# Editing a nanobody against an Anopheles AGAP010775-PA-like protein

The target is an AGAP010775-PA-like protein from Anopheles: MISVYCEQSAYGGGWIVFQHRFNGEEDFYRNWVDYRDGFGSLDGEFWLGLENLHQLTSSRKHELMIVVIDTRGNYGYAHYDHFVIDDESENFKLKIVGRYEGTARDTLKQRLGDKFTTKDEDNDGWIYGNCAVSWKGAWWYDSCGSSDLNGPYAKSRKQSIAMTWDNFSGRSLTYTRMMIRHVD

The starting nanobody, numbered sequentially along its chain: QVQLQESGGGLVQPGGSLRLSCAASGDISSMASMGWYRQAPGHQRELVAVKQDGPATRYTESVKGRFTISRDNARKMVYLQMNSLKPEDTAVYYCNAKEIIVRRGRPTEYDYWGQGTQVTVSS

Here is the predicted structure of the unmutated complex.
């Protein structure tokens, strides 16, 4: 049994939030075990855990909603009508990323089939190093890609490595929320 | 449809304070974000303060430490407390709410805007 943060009102309700960032107080530069099992606080910034995410998305069909806001206050969202990740034996690979609709542009579909990488578990497609170490985050990197919602929270506009959702605005993000909802 | 109505604008001296209110005609708990924007003549509308879903609150840099946004869902109200006002804060202030509803796997975005309230900080 796990405690979850449910969004019951916005976006039509019924969502399980699995990632939330808005102030930079939680450290997201974490090891594999932390990304597998979850970290942070449900009333603050947190990551639910890849194992929980796998169990939820593989047991029933789920849709995915990602909400981002950049340093200028530009609001964007990305909706995918089906979202599944594989289990740990497949390194939580992105198994299904469905049809995109939104305003933040689609940066996740290109990662279909990519495995999750953390600073201590290199499963990316980059032959010269570990994307998680280079970008100080954790994601379904290839070599390395242009999206990383688990990257550093930007404390100033001069910070060169930060949470990004490329093709959205070209600016660092100050807010992220990732959430899933089962589809009847 | 939700209608938004601002109040509390007016003329104030530099260093003064005002509290803007935004009354909503319906439930606001479902809004993905609610906030305040402002527009001076000849300028584009700019974000002032926004409360996103969850605990997240954001201010534009020029008002940080001086303005405070708050939200009262029970009263269907959003407020902007503006302290230490400067002539540069002179603008029409608009209340905004954004609702995103996902139905049958399709998101639809609804934007609601008030008519605005004038804030004038005399030099």
């Amino acid at each position: 049994m796990i405690s979850v943060y449910c969004e019951q009102s916005a976006y039509g309700g019924g969502w399980i939030v699995f990632q939330h960032r808005f102030n930079g107080e939680e450290d997201f530069y974490r090891n594999w075990v932390d990304y597998r099992d979850g970290f942070g606080s449900l009333d603050g910034e947190f990551w639910l855990g890849l194992e929980n995410l796998h169990q939820l998305t593989s047991s029933r069909k789920h849709e995915l909603m990602i909400v981002v806001i950049d340093t200028r206050g530009n609001y964007g969202y990305a909706h995918y009508d089906h979202f599944v990740i594989d289990d740990e034996s497949e390194n939580f690979k992105l198994k299904i990323v469905g049809r995109y609709e939104g305003t933040a542009r689609d940066t996740l579909k290109q990662r279909l089939g990519d495995k999750f990488t953390t600073k201590d578990e290199d499963n990316d497609g980059w032959i010269y190093g570990n994307c998680a170490v280079s970008w100080k985050g954790a994601w379904w990197y290839d070599s390395c890609g242009s999206s990383d919602l688990n990257g550093p929270y930007a404390k100033s506009r001069k910070q060169s490595i930060a949470m990004t959702w490329d093709n959205f605005s070209g600016r660092s993000l100050t807010y992220t929320r990732m959430m899933i909802r089962h589809v009847d | 449809q939700v209608q938004l109505q601002e109040s509390g604008g007016g003329l104030v001296q530099p260093g003064g304070s005002l509290r803007l209110s935004c009354a909503a005609s319906g439930d606001i708990s479902s809004m993905a974000s609610m906030g305040w924007y402002r527009q001076a003549p000849g300028h584009q509308r700019e974000l002032v303060a926004v409360k996103q879903d969850g605990p997240a609150t954001r201010y534009t840099e020029s008002v940080k430490g001086r303005f405070t946004i708050s939200r009262d869902n029970a009263r269907k109200m959003v407020y902007l407390q503006m302290n230490s006002l400067k002539p540069e804060d002179t603008a029409v202030y608009y209340c905004n709410a954004k609702e995103i509803i996902v139905r049958r796997g399709r998101p639809t975005e609804y934007d609601y805007w008030g008519q605005g309230t004038q804030v004038t900080v005399s030099s």

Every structure and outcome here is a computed prediction, unconfirmed by experiment.

## CDR2 and the flanking loops

Problem 1. Does S30T/Q52M, in CDR1 and CDR2, raise predicted binding over the starting design, our first template?

Solution. It doesn't; predicted binding is flat. Thr30, like the serine, only grazes the target's Ser9, Ala10 and Tyr11. Met52 keeps the glutamine's contacts with the target's Ile69 and Tyr175 and also reaches Tyr75, to no evident benefit. The template stays.

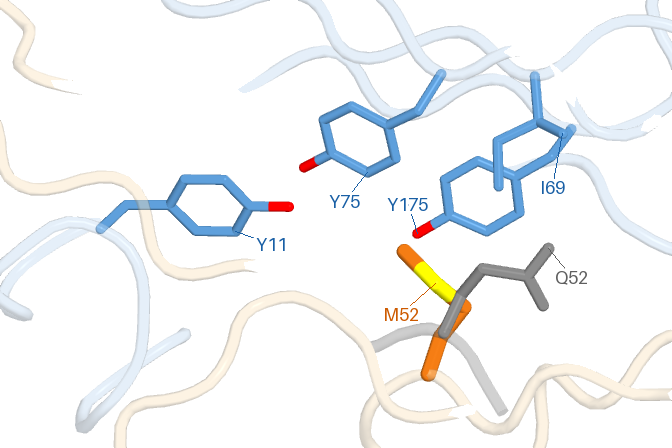
Q52M near the target's Ile69, Tyr75 and Tyr175, with the old side chain gray, the new one orange and target residues blue. Throughout, dashed lines are the polar contacts of just the one model drawn; the text follows the consensus of the predictions, so the two can differ.

Problem 2. Does Q52V/K98R, in CDR2 and CDR3, retain, exceed or fall short of the template's predicted binding?

Solution. It exceeds it, and both edits enter the template. Val52 rests against the target's Tyr175, though here it misses Ile69, while Arg98 lies against Tyr75 as the lysine did. A compact hydrocarbon may suit this nonpolar patch better than an amide, but neither edit can be credited alone.

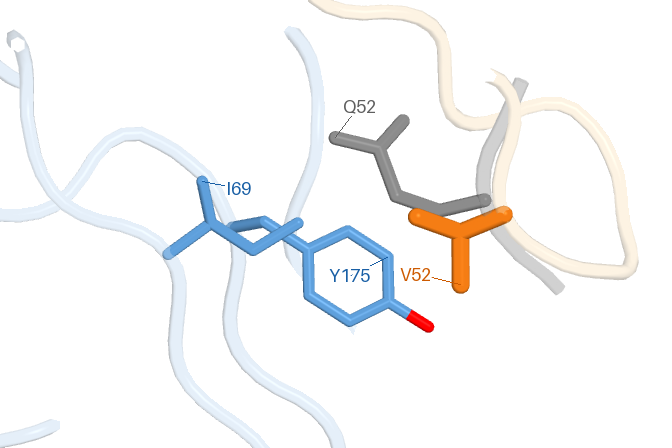
Q52V beside the target's Ile69 and Tyr175.

## The tip of CDR3

Problem 3. Is the R106K variant predicted to bind less or more avidly than the template?

Solution. About equally, so Arg106 stays. The arginine forms a salt bridge with the target's Glu101 but sits near its positive Arg99. Lysine gives up both the bridge and the repulsion, which may roughly cancel. Elsewhere, the binder's Arg58 lets go of the target's Thr71.

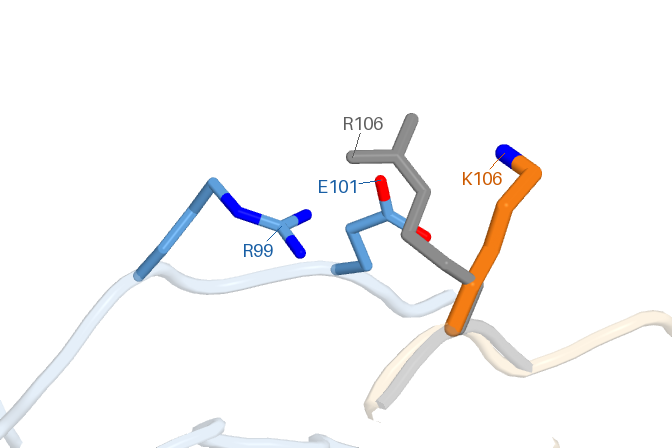
R106K with the target's Arg99 and Glu101.

Problem 4. Does G105K raise predicted binding?

Solution. It doesn't; the prediction is level and the template stands. Gly105 only brushes the target's Glu63, His79 and Asp81. Lysine reaches Asp81 and Val183 but brings its charge near the target's Lys61, perhaps offsetting the added contact.

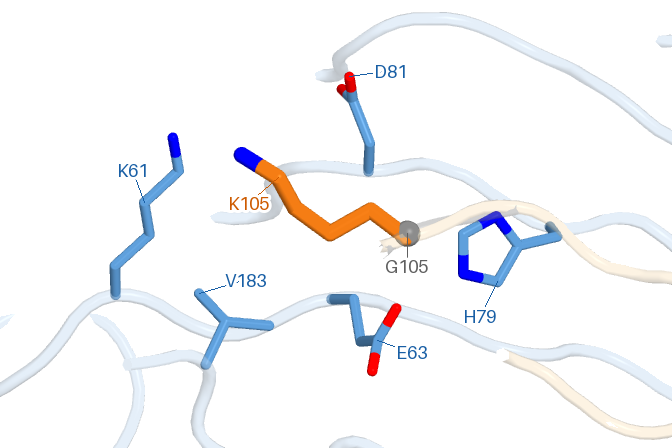
G105K among the target's Lys61, Glu63, Asp81 and Val183.

Problem 5. Does I100V/R106Y retain, exceed or fall short of the template's predicted binding?

Solution. It falls short and is dropped. In the template, Ile100 lies among the target's Tyr11, Tyr75 and Tyr77, with a backbone hydrogen bond to Tyr11, and Arg106 pairs with Glu101. The variant cannot be placed reliably on the target, so contacts cannot tell us which edit is responsible.

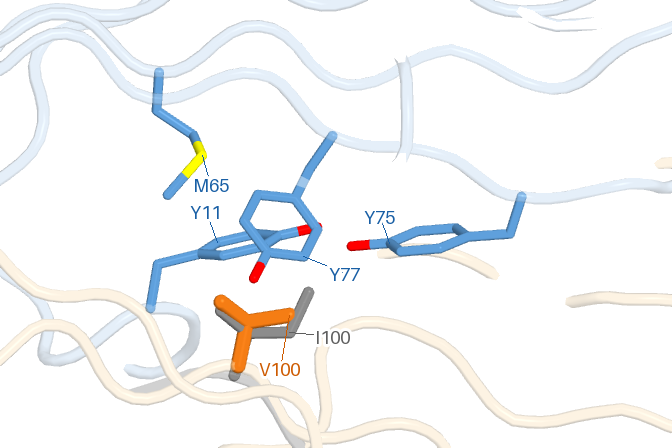
I100V with the target's Tyr11, Tyr75 and Tyr77.

Problem 6. Would you expect the G105L variant to bind less or more avidly than the template?

Solution. Far more avidly, by prediction, and Leu105 joins the template. Where glycine offered almost nothing, leucine settles against the target's Glu63, Asp81 and Val183. Even acidic side chains have carbon stems to lean on. Leucine probably gains by covering this surface without the charge that lysine brought near Lys61.

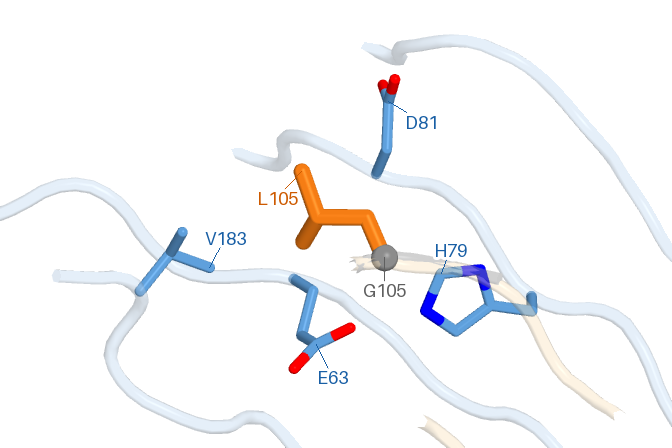
G105L with the target's Glu63, His79, Asp81 and Val183.

## The CDR2 face

Problem 7. Does V52A raise predicted binding?

Solution. It doesn't; it lowers it sharply, and Val52 stays. In the current template the valine touches both Ile69 and Tyr175 of the target. With alanine, no dependable binding arrangement emerges. A lone methyl group is probably too small to fill the space.

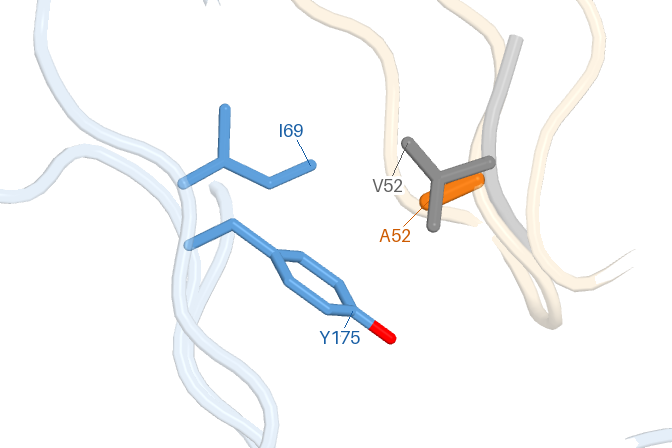
V52A beside the target's Ile69 and Tyr175.

Problem 8. Does R58K retain, exceed or fall short of the template's predicted binding?

Solution. It retains it, leaving the template unchanged. Arg58 leans on the target's Thr71 and hydrogen-bonds to its backbone. Lysine instead lies against Thr174 and bonds to Tyr153 and the backbones of Phe22 and Thr174. Extra hydrogen bonds need not help, perhaps because they only replace bonds to water.

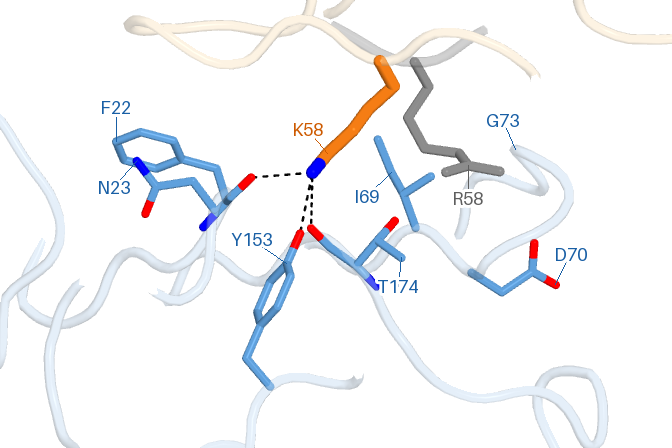
R58K near the target's Phe22, Tyr153 and Thr174.

Problem 9. Is the R58I variant modelled to bind less or more avidly than the template?

Solution. More avidly, and the edit is kept. Isoleucine abandons the target's Thr71 and nestles against Ile69 and Thr174, while the binder's framework residue Leu47 gains contact with the target's Gly73. Nonpolar contact seems worth more here than the hydrogen bonds of either basic residue.

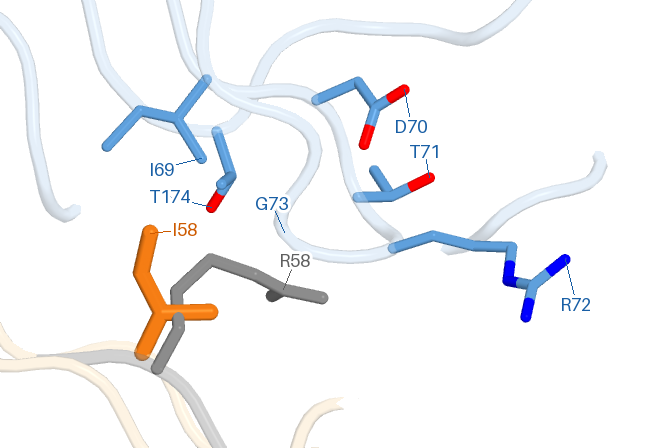
R58I with the target's Ile69, Thr71 and Thr174.

## CDR3 and its partner loops

Problem 10. Does P55N/V102A, in CDR2 and CDR3, raise predicted binding?

Solution. It doesn't; predicted binding drops steeply and the pair is discarded. Pro55 rested on the target's Phe22, whereas asparagine finds no lasting partner. Ala102 keeps the backbone hydrogen bond to the target's Arg181 but loses valine's contacts with Trp15 and His79. The binder's Asp53 also loses its bonds to His20 and Tyr175, and its Ile58 leaves Ile69. Both edits strip nonpolar contact from aromatic rings, so either could be costly.

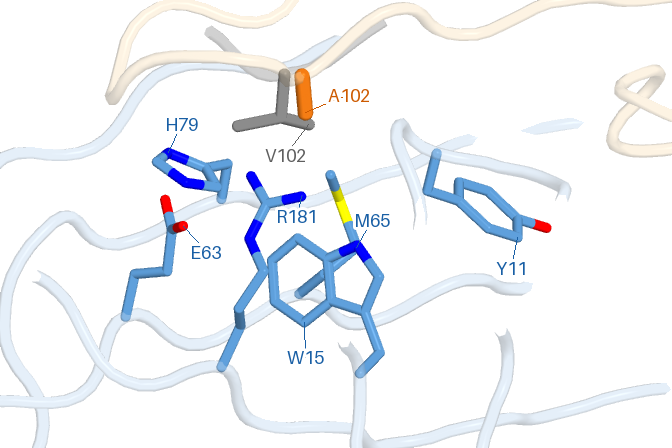
V102A near the target's Trp15, His79 and Arg181.

Problem 11. Does V102P/L105A retain, exceed or fall short of the template's predicted binding?

Solution. It falls far short, so the template holds. Pro102 touches the target's Tyr11, Trp15 and Met65 but loses His79 and the backbone bond to Arg181. Ala105 trades leucine's contacts for a backbone bond to the target's Arg99. The binder's Gln44 gains a bond to Arg72, but its Ile58 leaves Ile69 and its Asp53 nears the target's like-charged Glu7. The new contacts apparently cannot replace the old, though the two edits cannot be separated.

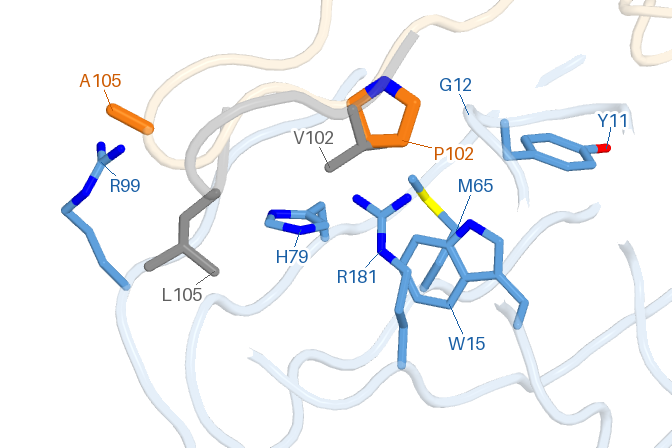
V102P/L105A with the target's Tyr11, Trp15, Met65, Arg99 and Arg181.

Problem 12. Is S33V/L105H, in CDR1 and CDR3, predicted to bind less or more avidly than the template?

Solution. Much less avidly, and neither edit is kept. Val33 presses on the target's Tyr75, which serine only skimmed. His105 keeps the target's Val183 but loses Glu63 and Asp81, and the binder's Asp53 again approaches Glu7. A flat, polar ring may fit worse than leucine, although Val33 could also contribute.

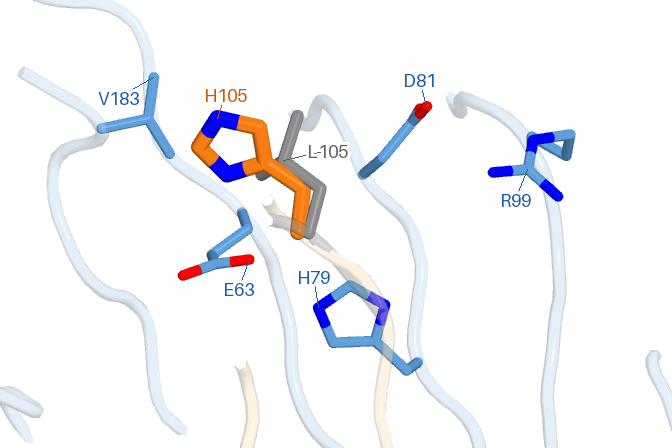
L105H with the target's Glu63, Asp81 and Val183.

Problem 13. Does P55I/P107V, in CDR2 and CDR3, raise predicted binding?

Solution. It does, and both edits pass into the template. Ile55 keeps proline's contact with the target's Phe22 and extends to Tyr5, His20 and Asp43. Val107 still meets the target's Tyr77, His79 and Glu101, and adds a backbone hydrogen bond to Glu101, plausibly through the NH group that proline lacks. The binder's Tyr37 gains contact with Gly73, while its Ile58 leaves Ile69 and its Ile100 leaves Tyr77. Either edit, or both, may supply the gain.

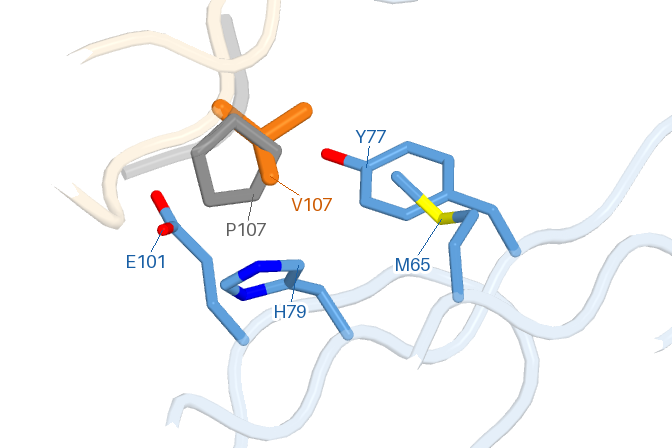
P107V with the target's Tyr77, His79 and Glu101.

## Around the target's Tyr75

Problem 14. Does V52F retain, exceed or fall short of the template's predicted binding?

Solution. It falls well short, and valine remains. Phenylalanine keeps the target's Ile69 but exchanges Tyr175 for Tyr75. The binder's Tyr37 loses its hold on Gly73, and its Asp53 leaves His20 for Tyr11 and Arg177, although Ile58 regains Ile69. Since methionine reached Tyr75 without evident harm, the likely trouble is a rigid, bulky ring displacing its neighbours.

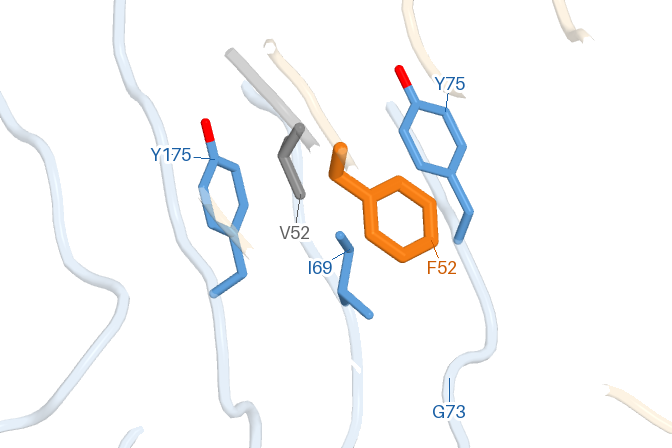
V52F among the target's Ile69, Gly73, Tyr75 and Tyr175.

Problem 15. Is the I100V variant expected to bind less or more avidly than the template?

Solution. About equally, so Ile100 stays. Valine preserves the backbone bond to the target's Tyr11 and the contacts with Tyr11 and Tyr75, while the binder's Val102 picks up Met65. This tolerance points to R106Y as the problem in trial 5, though that trial used a different template.

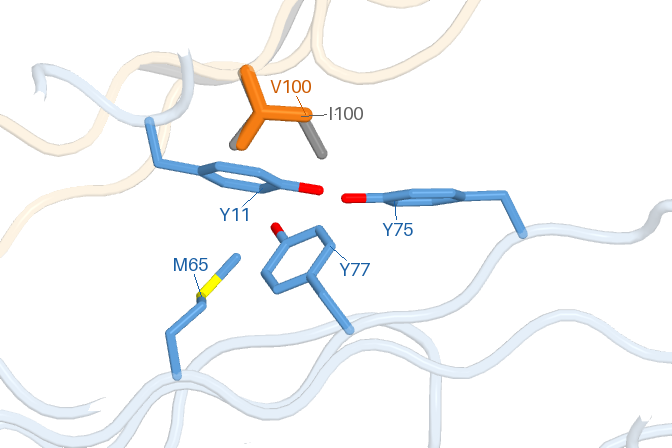
I100V with the target's Tyr11, Met65 and Tyr75.

## The whole interface

The best design carries Q52V/P55I/R58I/K98R/G105L/P107V. It has a confidently modelled interface and is predicted to bind far better than the starting nanobody.

Its sequence is: QVQLQESGGGLVQPGGSLRLSCAASGDISSMASMGWYRQAPGHQRELVAVKVDGIATIYTESVKGRFTISRDNARKMVYLQMNSLKPEDTAVYYCNAREIIVRRLRVTEYDYWGQGTQVTVSS

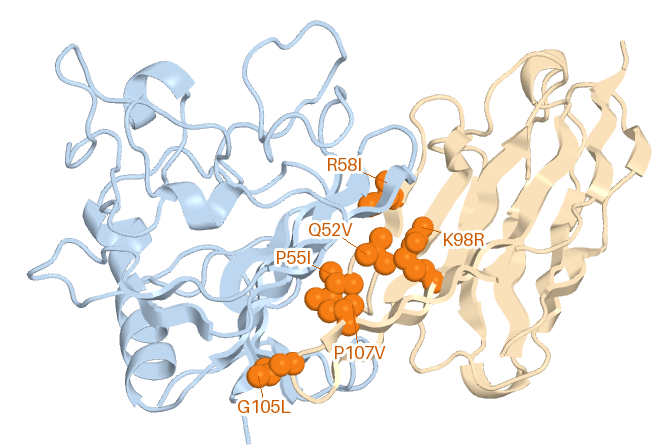
The final complex, with the target pale blue, the binder pale orange and side chains that differ from the start as orange spheres.

In CDR3, the predictions most clearly favor leucine at 105, against the target's Glu63, Asp81 and Val183. Position 100 accepts isoleucine or valine beside Tyr11 and Tyr75, and 106 accepts arginine or lysine near Glu101. Valine at 102 by Trp15 and His79, valine at 107 by Tyr77 and Glu101, and arginine at 98 by Tyr75 also appear suitable, though each was changed only alongside another edit.

In CDR2, they favor medium-sized aliphatic side chains: valine at 52 against the target's Ile69 and Tyr175, isoleucine at 58 by Thr174 and, on paired evidence, isoleucine at 55 by Phe22. The binder's Asp53 adds hydrogen bonds to His20 and Tyr175, while framework residues 37, 44, 45 and 47 hold the target's Arg72 and Gly73.

The predictions argue against alanine or phenylalanine at 52. Less firmly, because these came in pairs, they disfavor asparagine at 55, alanine or proline at 102, alanine or histidine at 105, and tyrosine at 106. Overall, they favor well-fitted nonpolar side chains over added charge or bulk.